# Shaping a nanobody against Ppha_2415

The target is the UPF0235 protein Ppha_2415 from Pelodictyon phaeoclathratiforme: MIELREKNGSAVFVVKAQPRSSKSRVCGLYNGGLKVNLKAAPVDDAANRECCELFSKLFRIPPSRVHILSGQSSRTKTVMVEGISSKAAALVLEPFG

The starting nanobody is: QVQLQESGGGLVQPGGSLRLSCAASGFTSDDRIMGWFRQAPGKEREFVAASYELAAAPNYADSVKGRFTISTDNAKNTVYLQMNSLNSGDTAVYYCAAGGGVGRSWRSEEGYEYWGQGTQVTVSS

Folding the sequences together gives this model.
């Protein structure tokens, strides 16, 4: 089960990035968070943009509403999806975990 | 206008195989969840399988895991369901569905915005 927190009406969760993948995709649960494949290295600004684009598409919100709250240079990133409650986010993420 | 058209249903003997196809038109499907549901006589429509370009693995109902395989051909805008080792419990009308909307579940009907007309699969009894 994914561990979701809520900050001012927005869901927050942990992402573990696997770099050097052929496509950006959600892999499944990892220790209460989500394991994702990214093409770029995790220390790169491109990886953060790629991560935001992945969740933008998944939650159907603009990329500007997906925030990396911490871990911008780390494989472990804290992600917020602005305006999506933790209940709504759980429904979107259900098939992965 | 959005259309989903299933094909490939029919009569098959127990242990046999069928491949269902779902041709999509009228939308760009690369960001949509594509799913298969089925409805047996006297039962509610139930989830079978779903795939999504953004997910590394498809999702299957426990009753079909290991026997059914969902796949996509994005160039043809087509989703397939390969059904192997069929038994009488698989007899149903099979529906293709395309996802959308906020707050959706991939395993429930309310997660899907567009639906095909259905194709009958009958495993002889």

The site on the target includes a strand (R25 to C27), largely hydrophobic helical surfaces around L58 and V92, and loops carrying K23, R60, P95 and F96. The nanobody meets it mainly through its CDR2 and CDR3 loops. Numbering runs sequentially along each chain, without an antibody scheme, and residues belong to the nanobody unless marked as the target's.

Every structure and binding effect here is computed, and none has been measured. Each round mutates the running best and is compared with it.

## CDR2 and CDR3 around target L58 and R60

Problem: In round 1, what does Y52V do in CDR2?

Solution: It is predicted to weaken binding. Y52 rests against target L58, and with valine the complex cannot be modelled with confidence. Valine is hydrophobic too, but is probably too short to stand in for tyrosine.

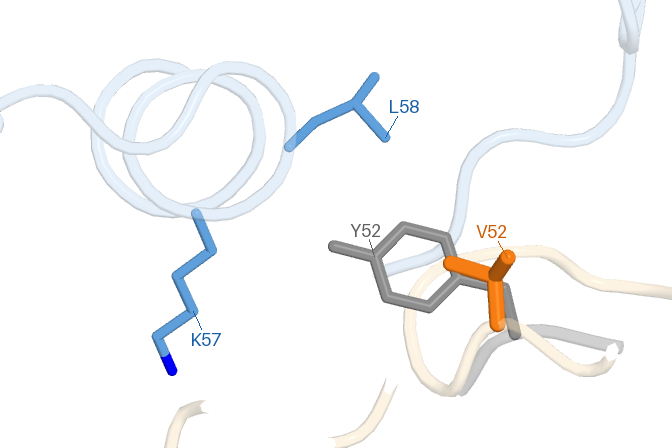
Y52V near target K57 and L58, with the old side chain in gray, the new one in orange and target residues in blue. The close-ups each come from a single predicted structure, whose polar contacts are dashed; only those that persist from model to model count as bonds in the text.

Problem: Round 2 reverses a charge in CDR3. How does R104E fare?

Solution: Predicted affinity is lower. R104 sits close to target R60, so glutamate could in principle turn repulsion into attraction, yet the variant finds no reliable binding position. The contacts do not explain this.

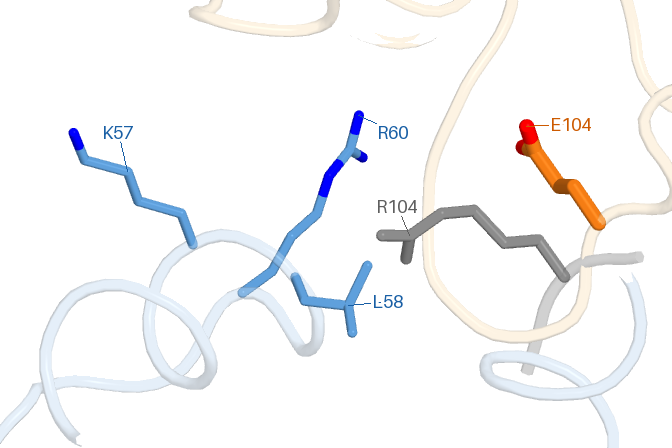
R104E with target K57, L58 and R60.

Problem: What follows when round 3 adds a small side chain to CDR3 with G100S?

Solution: The mutation is predicted to be tolerated, with little change either way. Serine only grazes target R60, as glycine does. The starting design remains the running best.

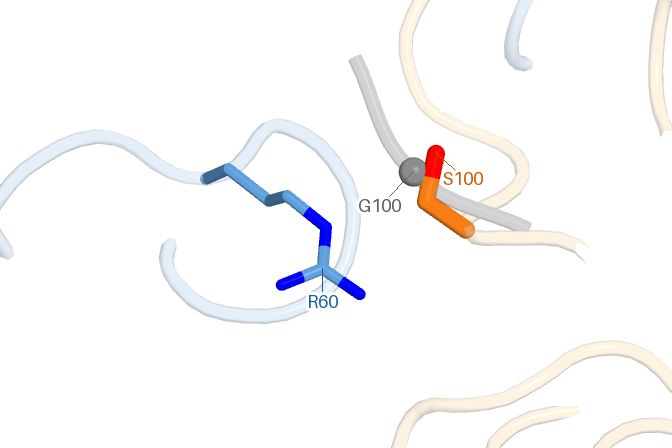
G100S beside target R60.

Problem: How does CDR2 respond to L54R in round 4?

Solution: The change is predicted to be damaging. The nanobody's L54 nestles against target L54, K57 and L58, while its backbone hydrogen-bonds to that of target V26. Arginine leaves no convincing pose, plausibly because its charge is unwelcome among the target's leucines.

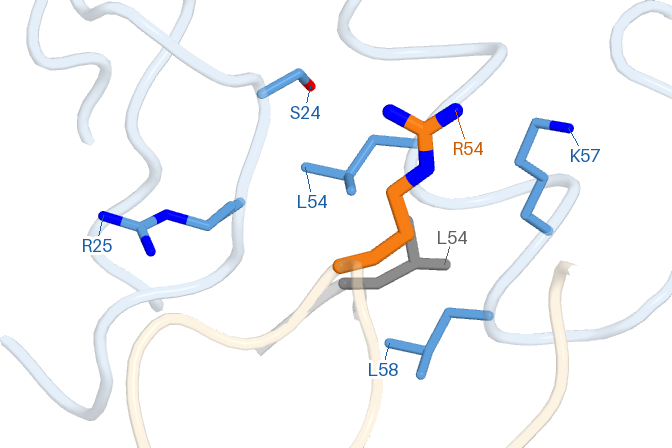
L54R among target S24, R25, L54, K57 and L58.

## The surface around target V92 and P95

Problem: Round 5 puts an aromatic ring into CDR3. What is the effect of G103Y?

Solution: It is predicted to strengthen binding, and the variant becomes the running best. Glycine lightly brushes target A88, L91 and V92, while tyrosine in this pose only skims target L91. A ring could suit that hydrophobic helix, but such faint contact does not account for the gain.

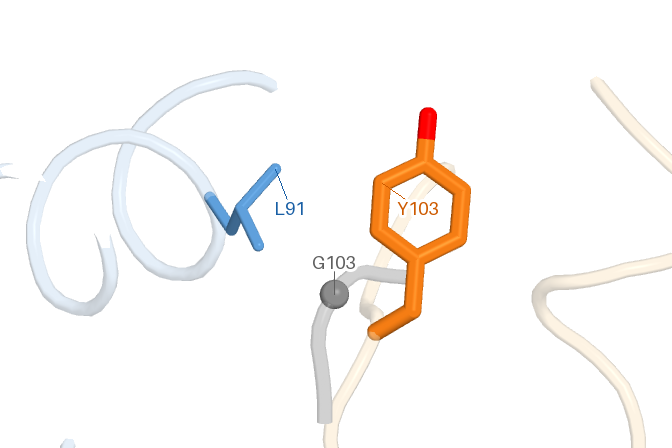
G103Y near target L91, with the old binder laid onto the new pose.

Problem: What about A55Y, in CDR2, in round 6?

Solution: This variant is expected to be a stronger binder and is carried forward. Alanine reaches only target F96. Tyrosine lies against target V26, L58, P95 and F96 and hydrogen-bonds to the backbone of target V92, while neighbouring A56 gains contact with target R25. The ring appears to fill a hydrophobic hollow, with a backbone partner available for its polar tip.

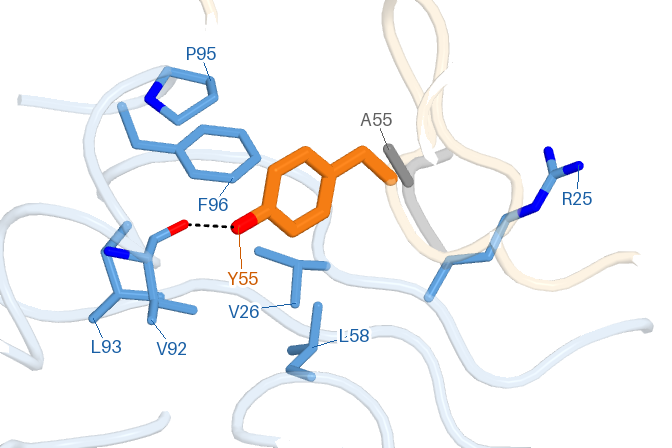
A55Y with target V26, L58, V92, P95 and F96.

Problem: Round 7 combines Y55E in CDR2 with W106D in CDR3. What results?

Solution: Predicted affinity is far lower. In the running best, Y55 occupies its hollow, and W106 leans on target P95 with a backbone hydrogen bond to target E94. The variant has no dependable pose. Acids probably make poor substitutes for rings on this nonpolar surface, though neither mutation can be blamed alone.

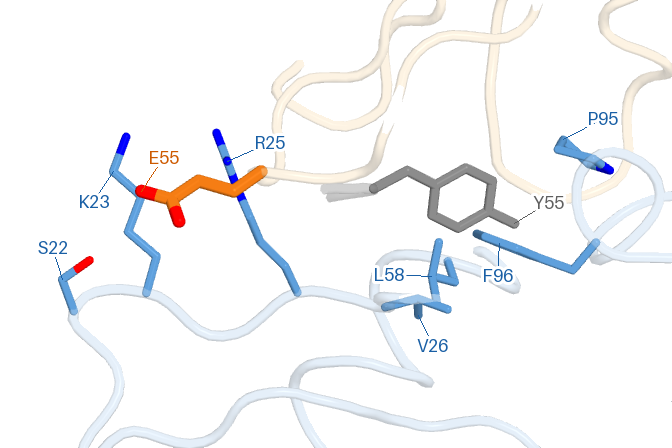
Y55E near target V26, L58, P95 and F96, with the variant laid onto the earlier design's pose.

Problem: What does Y103V do to the design in round 8?

Solution: It is predicted to weaken binding. In the current running best, Y103 has settled against target F59, I84, A88 and V92, and hydrogen-bonds to the backbone of target F59. Valine hardly reaches target V92, and adjacent V102 loses target R60 and V92, although W106 picks up target F96. Hydrophobicity without reach seems insufficient here.

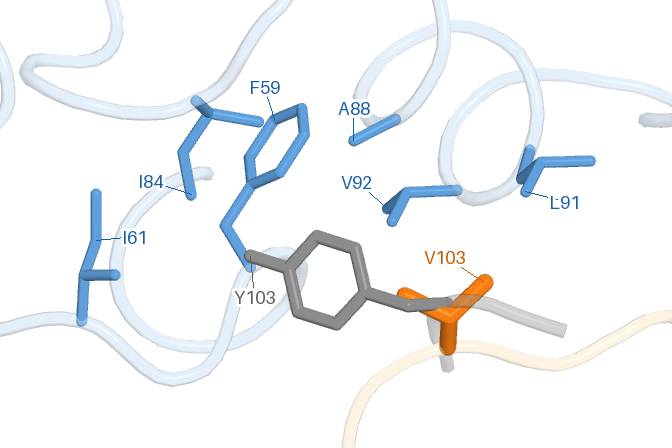
Y103V with target F59, I84, A88 and V92.

Problem: How do G100P and Y103G play out together in round 9?

Solution: The pair is predicted to be damaging. Proline preserves the backbone hydrogen bond that G100 now makes to target R60. Glycine at 103 retains only glancing contact with target L91 and V92, and A56 slips from target R25. The missing ring is the likelier cause, though this round does not isolate it.

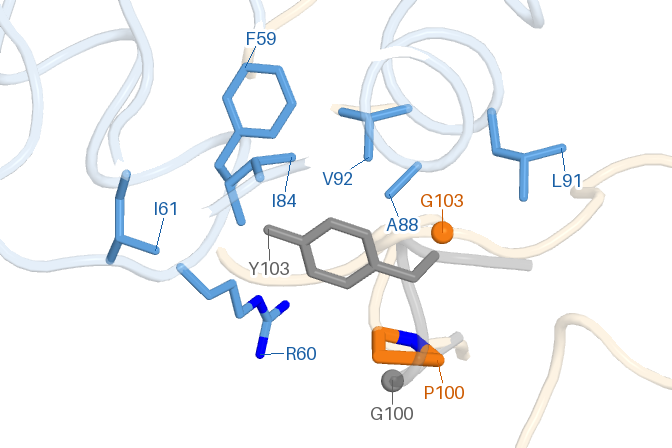
G100P and Y103G with target F59, R60, I84, A88 and V92.

## From target L58 and F96 to the interface rim

Problem: Round 10 enlarges a residue in each loop. What comes of Y55W with G100F?

Solution: The variant is expected to be a much weaker binder. It cannot be placed confidently, so neither the fit at 55 nor the backbone bond from 100 to target R60 can be traced. Tryptophan lacks tyrosine's hydroxyl and may crowd the hollow, or phenylalanine may disturb CDR3.

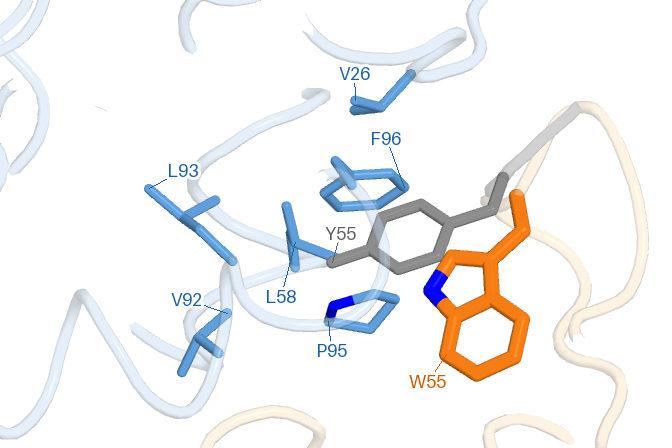
Y55W among target V26, L58, V92, P95 and F96.

Problem: Round 11 removes a hydroxyl from CDR2. Where does Y52F leave the design?

Solution: Its predicted affinity is much lower. Phenylalanine keeps the ring that Y52 sets against target L58, yet no trustworthy pose emerges. Since valine also fares poorly, the hydroxyl seems to matter. The contacts do not show why, as Y52 makes no hydrogen bond to the target at this stage.

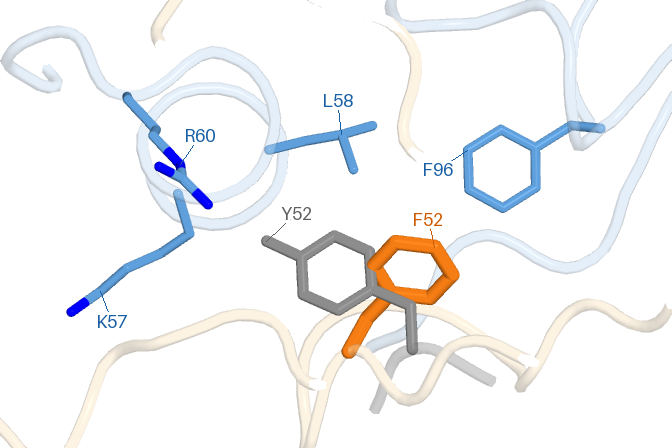
Y52F with target K57, L58, R60 and F96.

Problem: How does a smaller ring, Y55H, perform in round 12?

Solution: It is predicted to weaken binding. Histidine holds on to target P95 and F96 but gives up target V26, L58 and the hydrogen bond to V92. The nanobody's L54 also parts from target L54. This shorter, more polar side chain apparently covers just one side of the hollow.

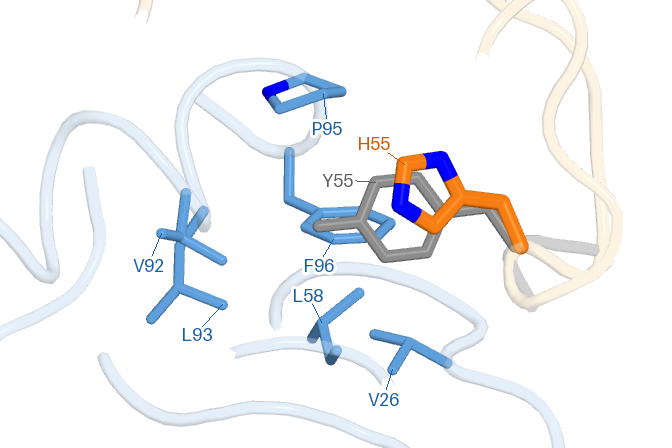
Y55H beside target V26, L58, V92, P95 and F96.

Problem: Round 13 brings G101N and E110R into CDR3. What happens?

Solution: Together they are predicted to be advantageous, replacing the round 6 design as the running best. Neither position touches the target consistently, before or after. Elsewhere, Y52 gains a hydrogen bond to target R60, and A56 loses contact with target R25. The benefit may be indirect, through loop shape or overall charge, and cannot be assigned to either mutation.

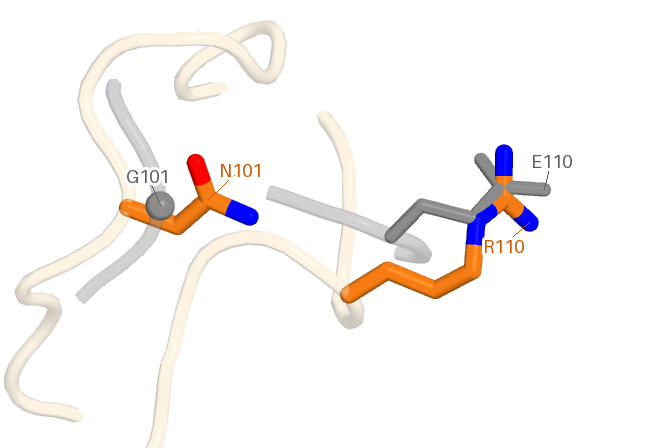
G101N and E110R, with no target residue close enough to be drawn.

## The loops over target F59, R60 and V92

Problem: What does Y103G do on its own in round 14?

Solution: It is predicted to be severely damaging. Tyrosine's fit against target F59, I84, A88 and V92 dwindles to a light touch on the helix, and its hydrogen bond disappears. Y52 also loses its bond to target R60, although N59 gains one to the backbone of target P95. This suggests that Y103 anchors CDR3.

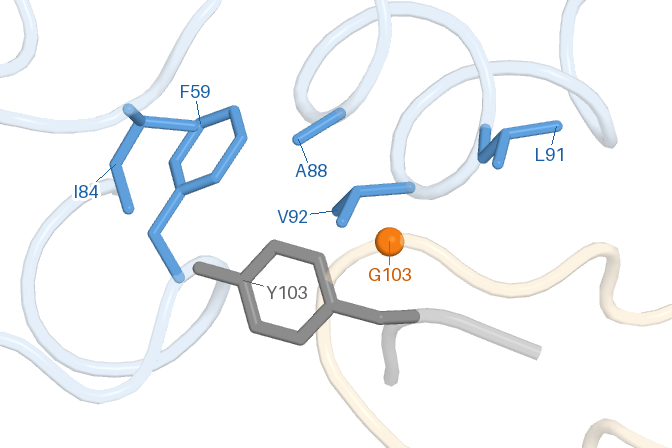
Y103G with target F59, I84, A88, L91 and V92.

Problem: Round 15 moves one residue along CDR3. How does V102S turn out?

Solution: A far weaker binder is expected. Valine sits against target R60 and V92, whereas serine makes no lasting contact. The bond from Y52 to target R60 disappears, and that arginine ends up near the like-charged R32 of CDR1. A nonpolar residue at 102 may help hold target R60 in a useful position.

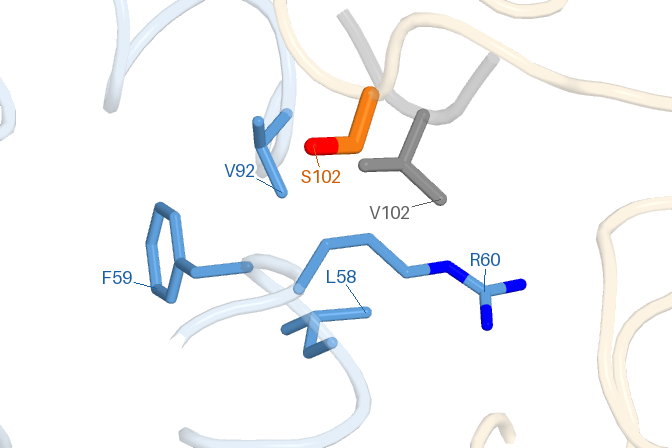
V102S near target L58, F59, R60 and V92.

Problem: In round 16, what is the result of Y103I with W106I?

Solution: These mutations are predicted to weaken binding greatly. They remove the tyrosine lying on target F59 and the tryptophan covering target P95 and F96, and the binding position becomes uncertain. Isoleucine probably cannot reproduce the broad face of a ring, though the two effects cannot be separated.

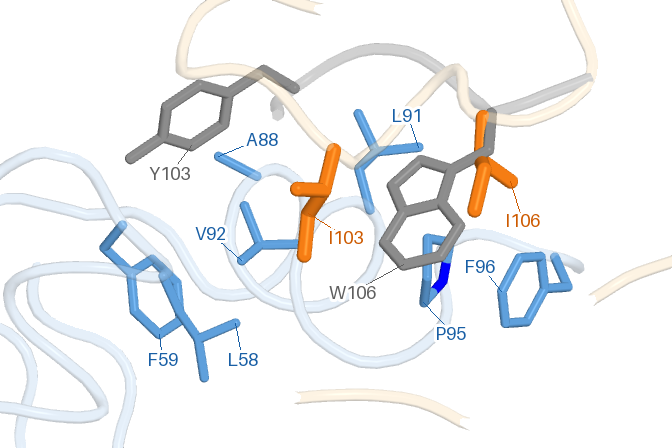
Y103I and W106I near target F59, V92, P95 and F96, with the variant laid onto the earlier design's pose.

Problem: Round 17 restores two starting residues through Y55A and Y103G. How does it compare?

Solution: Predicted affinity is far lower. Alanine contacts only target F96, and glycine scarcely meets target L91 and V92. The tyrosines' hydrogen bonds vanish, as do those from D31 and Y52 to target R60, while V102 gains contact with target F59. The result agrees with the single mutations at both positions.

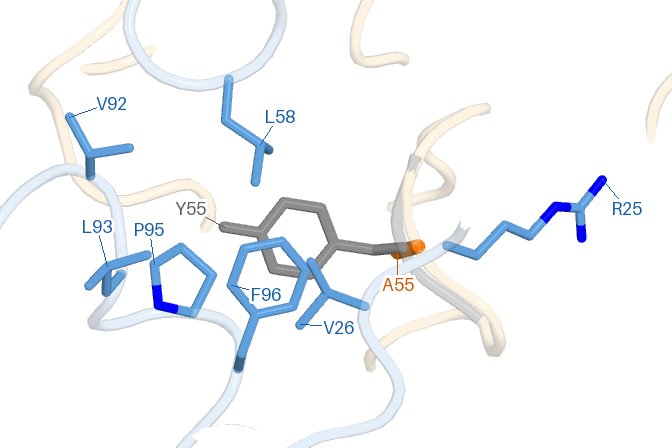
Y55A among target V26, L58, V92, P95 and F96.

Problem: Round 18 redistributes bulk in CDR3 with G100L and V102A. What is the outcome?

Solution: Predicted affinity is higher, and both mutations join the running best. G100 has only a faint contact with target R60 at this point, whereas L100 makes a backbone hydrogen bond to it. Alanine at 102 gives up target V92 but, unlike serine, stays against target R60. R107 also gains contact with target F96. The loop may sit more comfortably, but neither mutation is tested alone.

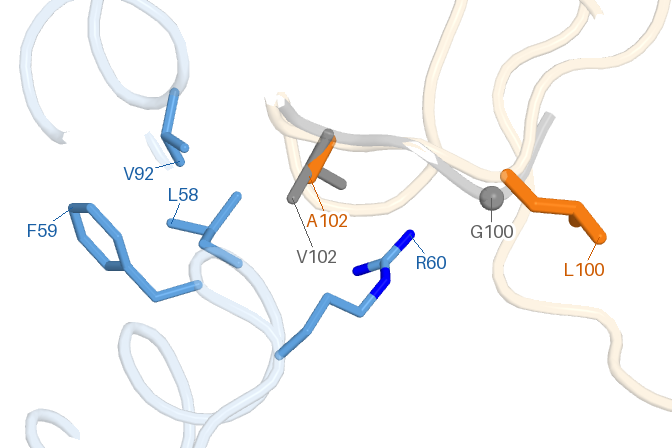
G100L and V102A with target L58, F59, R60 and V92.

Problem: What does Y103T, exchanging one hydroxyl-bearing residue for another, do in round 19?

Solution: It is predicted to be highly damaging. Threonine just brushes target A88, L91 and V92, losing tyrosine's close fit and its bond to target F59. S105 and W106 lose their hydrogen bonds to target P95, and R107 leaves target F96. New CDR2 contacts with target R25, L58 and F96 do not compensate. Threonine's hydroxyl presumably sits too near its own backbone to replace tyrosine's.

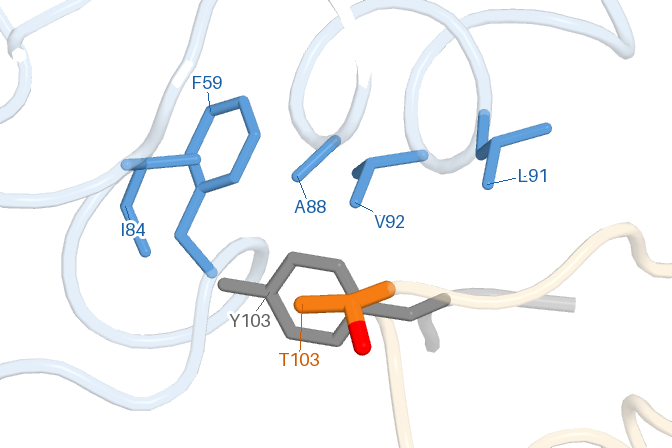
Y103T beside target F59, I84, A88, L91 and V92.

## The interface as a whole

The overall best is the round 18 design, carrying A55Y, G100L, G101N, V102A, G103Y and E110R. It is expected to be a much stronger binder than the start, and its interface is modelled with moderate confidence.

Its sequence is: QVQLQESGGGLVQPGGSLRLSCAASGFTSDDRIMGWFRQAPGKEREFVAASYELYAAPNYADSVKGRFTISTDNAKNTVYLQMNSLNSGDTAVYYCAAGLNAYRSWRSERGYEYWGQGTQVTVSS

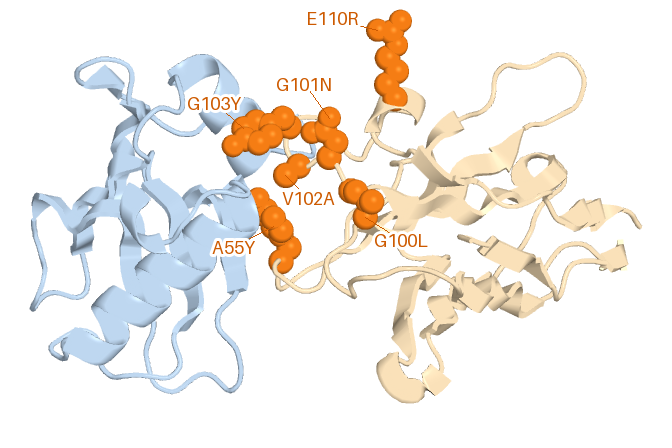
The final complex, with the target in pale blue, the binder in pale orange and side chains that differ from the start as orange spheres.

The predictions favor tyrosines at 55 and 103, each combining hydrophobic packing with a hydrogen bond to the target's backbone. Y55 lies among target V26, L58 and P95, and Y103 against target F59, I84, A88 and V92. They also favor keeping a leucine at 54, whose backbone, like that of A56, pairs with target V26. W106 covers target P95 and F96, although it is only ever mutated alongside another residue.

Around target R60, the favored arrangement is a tyrosine at 52 and a small nonpolar residue at 102, with alanine there and leucine at 100 the best combination tried. Salt bridges from D31 to target R60 and from E53 to target K23 complete the modelled interface.

The predictions argue against putting charges on the hydrophobic patches, shrinking any of the three tyrosines, or placing serine at 102. They also caution against changing a residue merely because its contacts look awkward: R104 starts beside a like charge, yet reversing it lowers predicted affinity.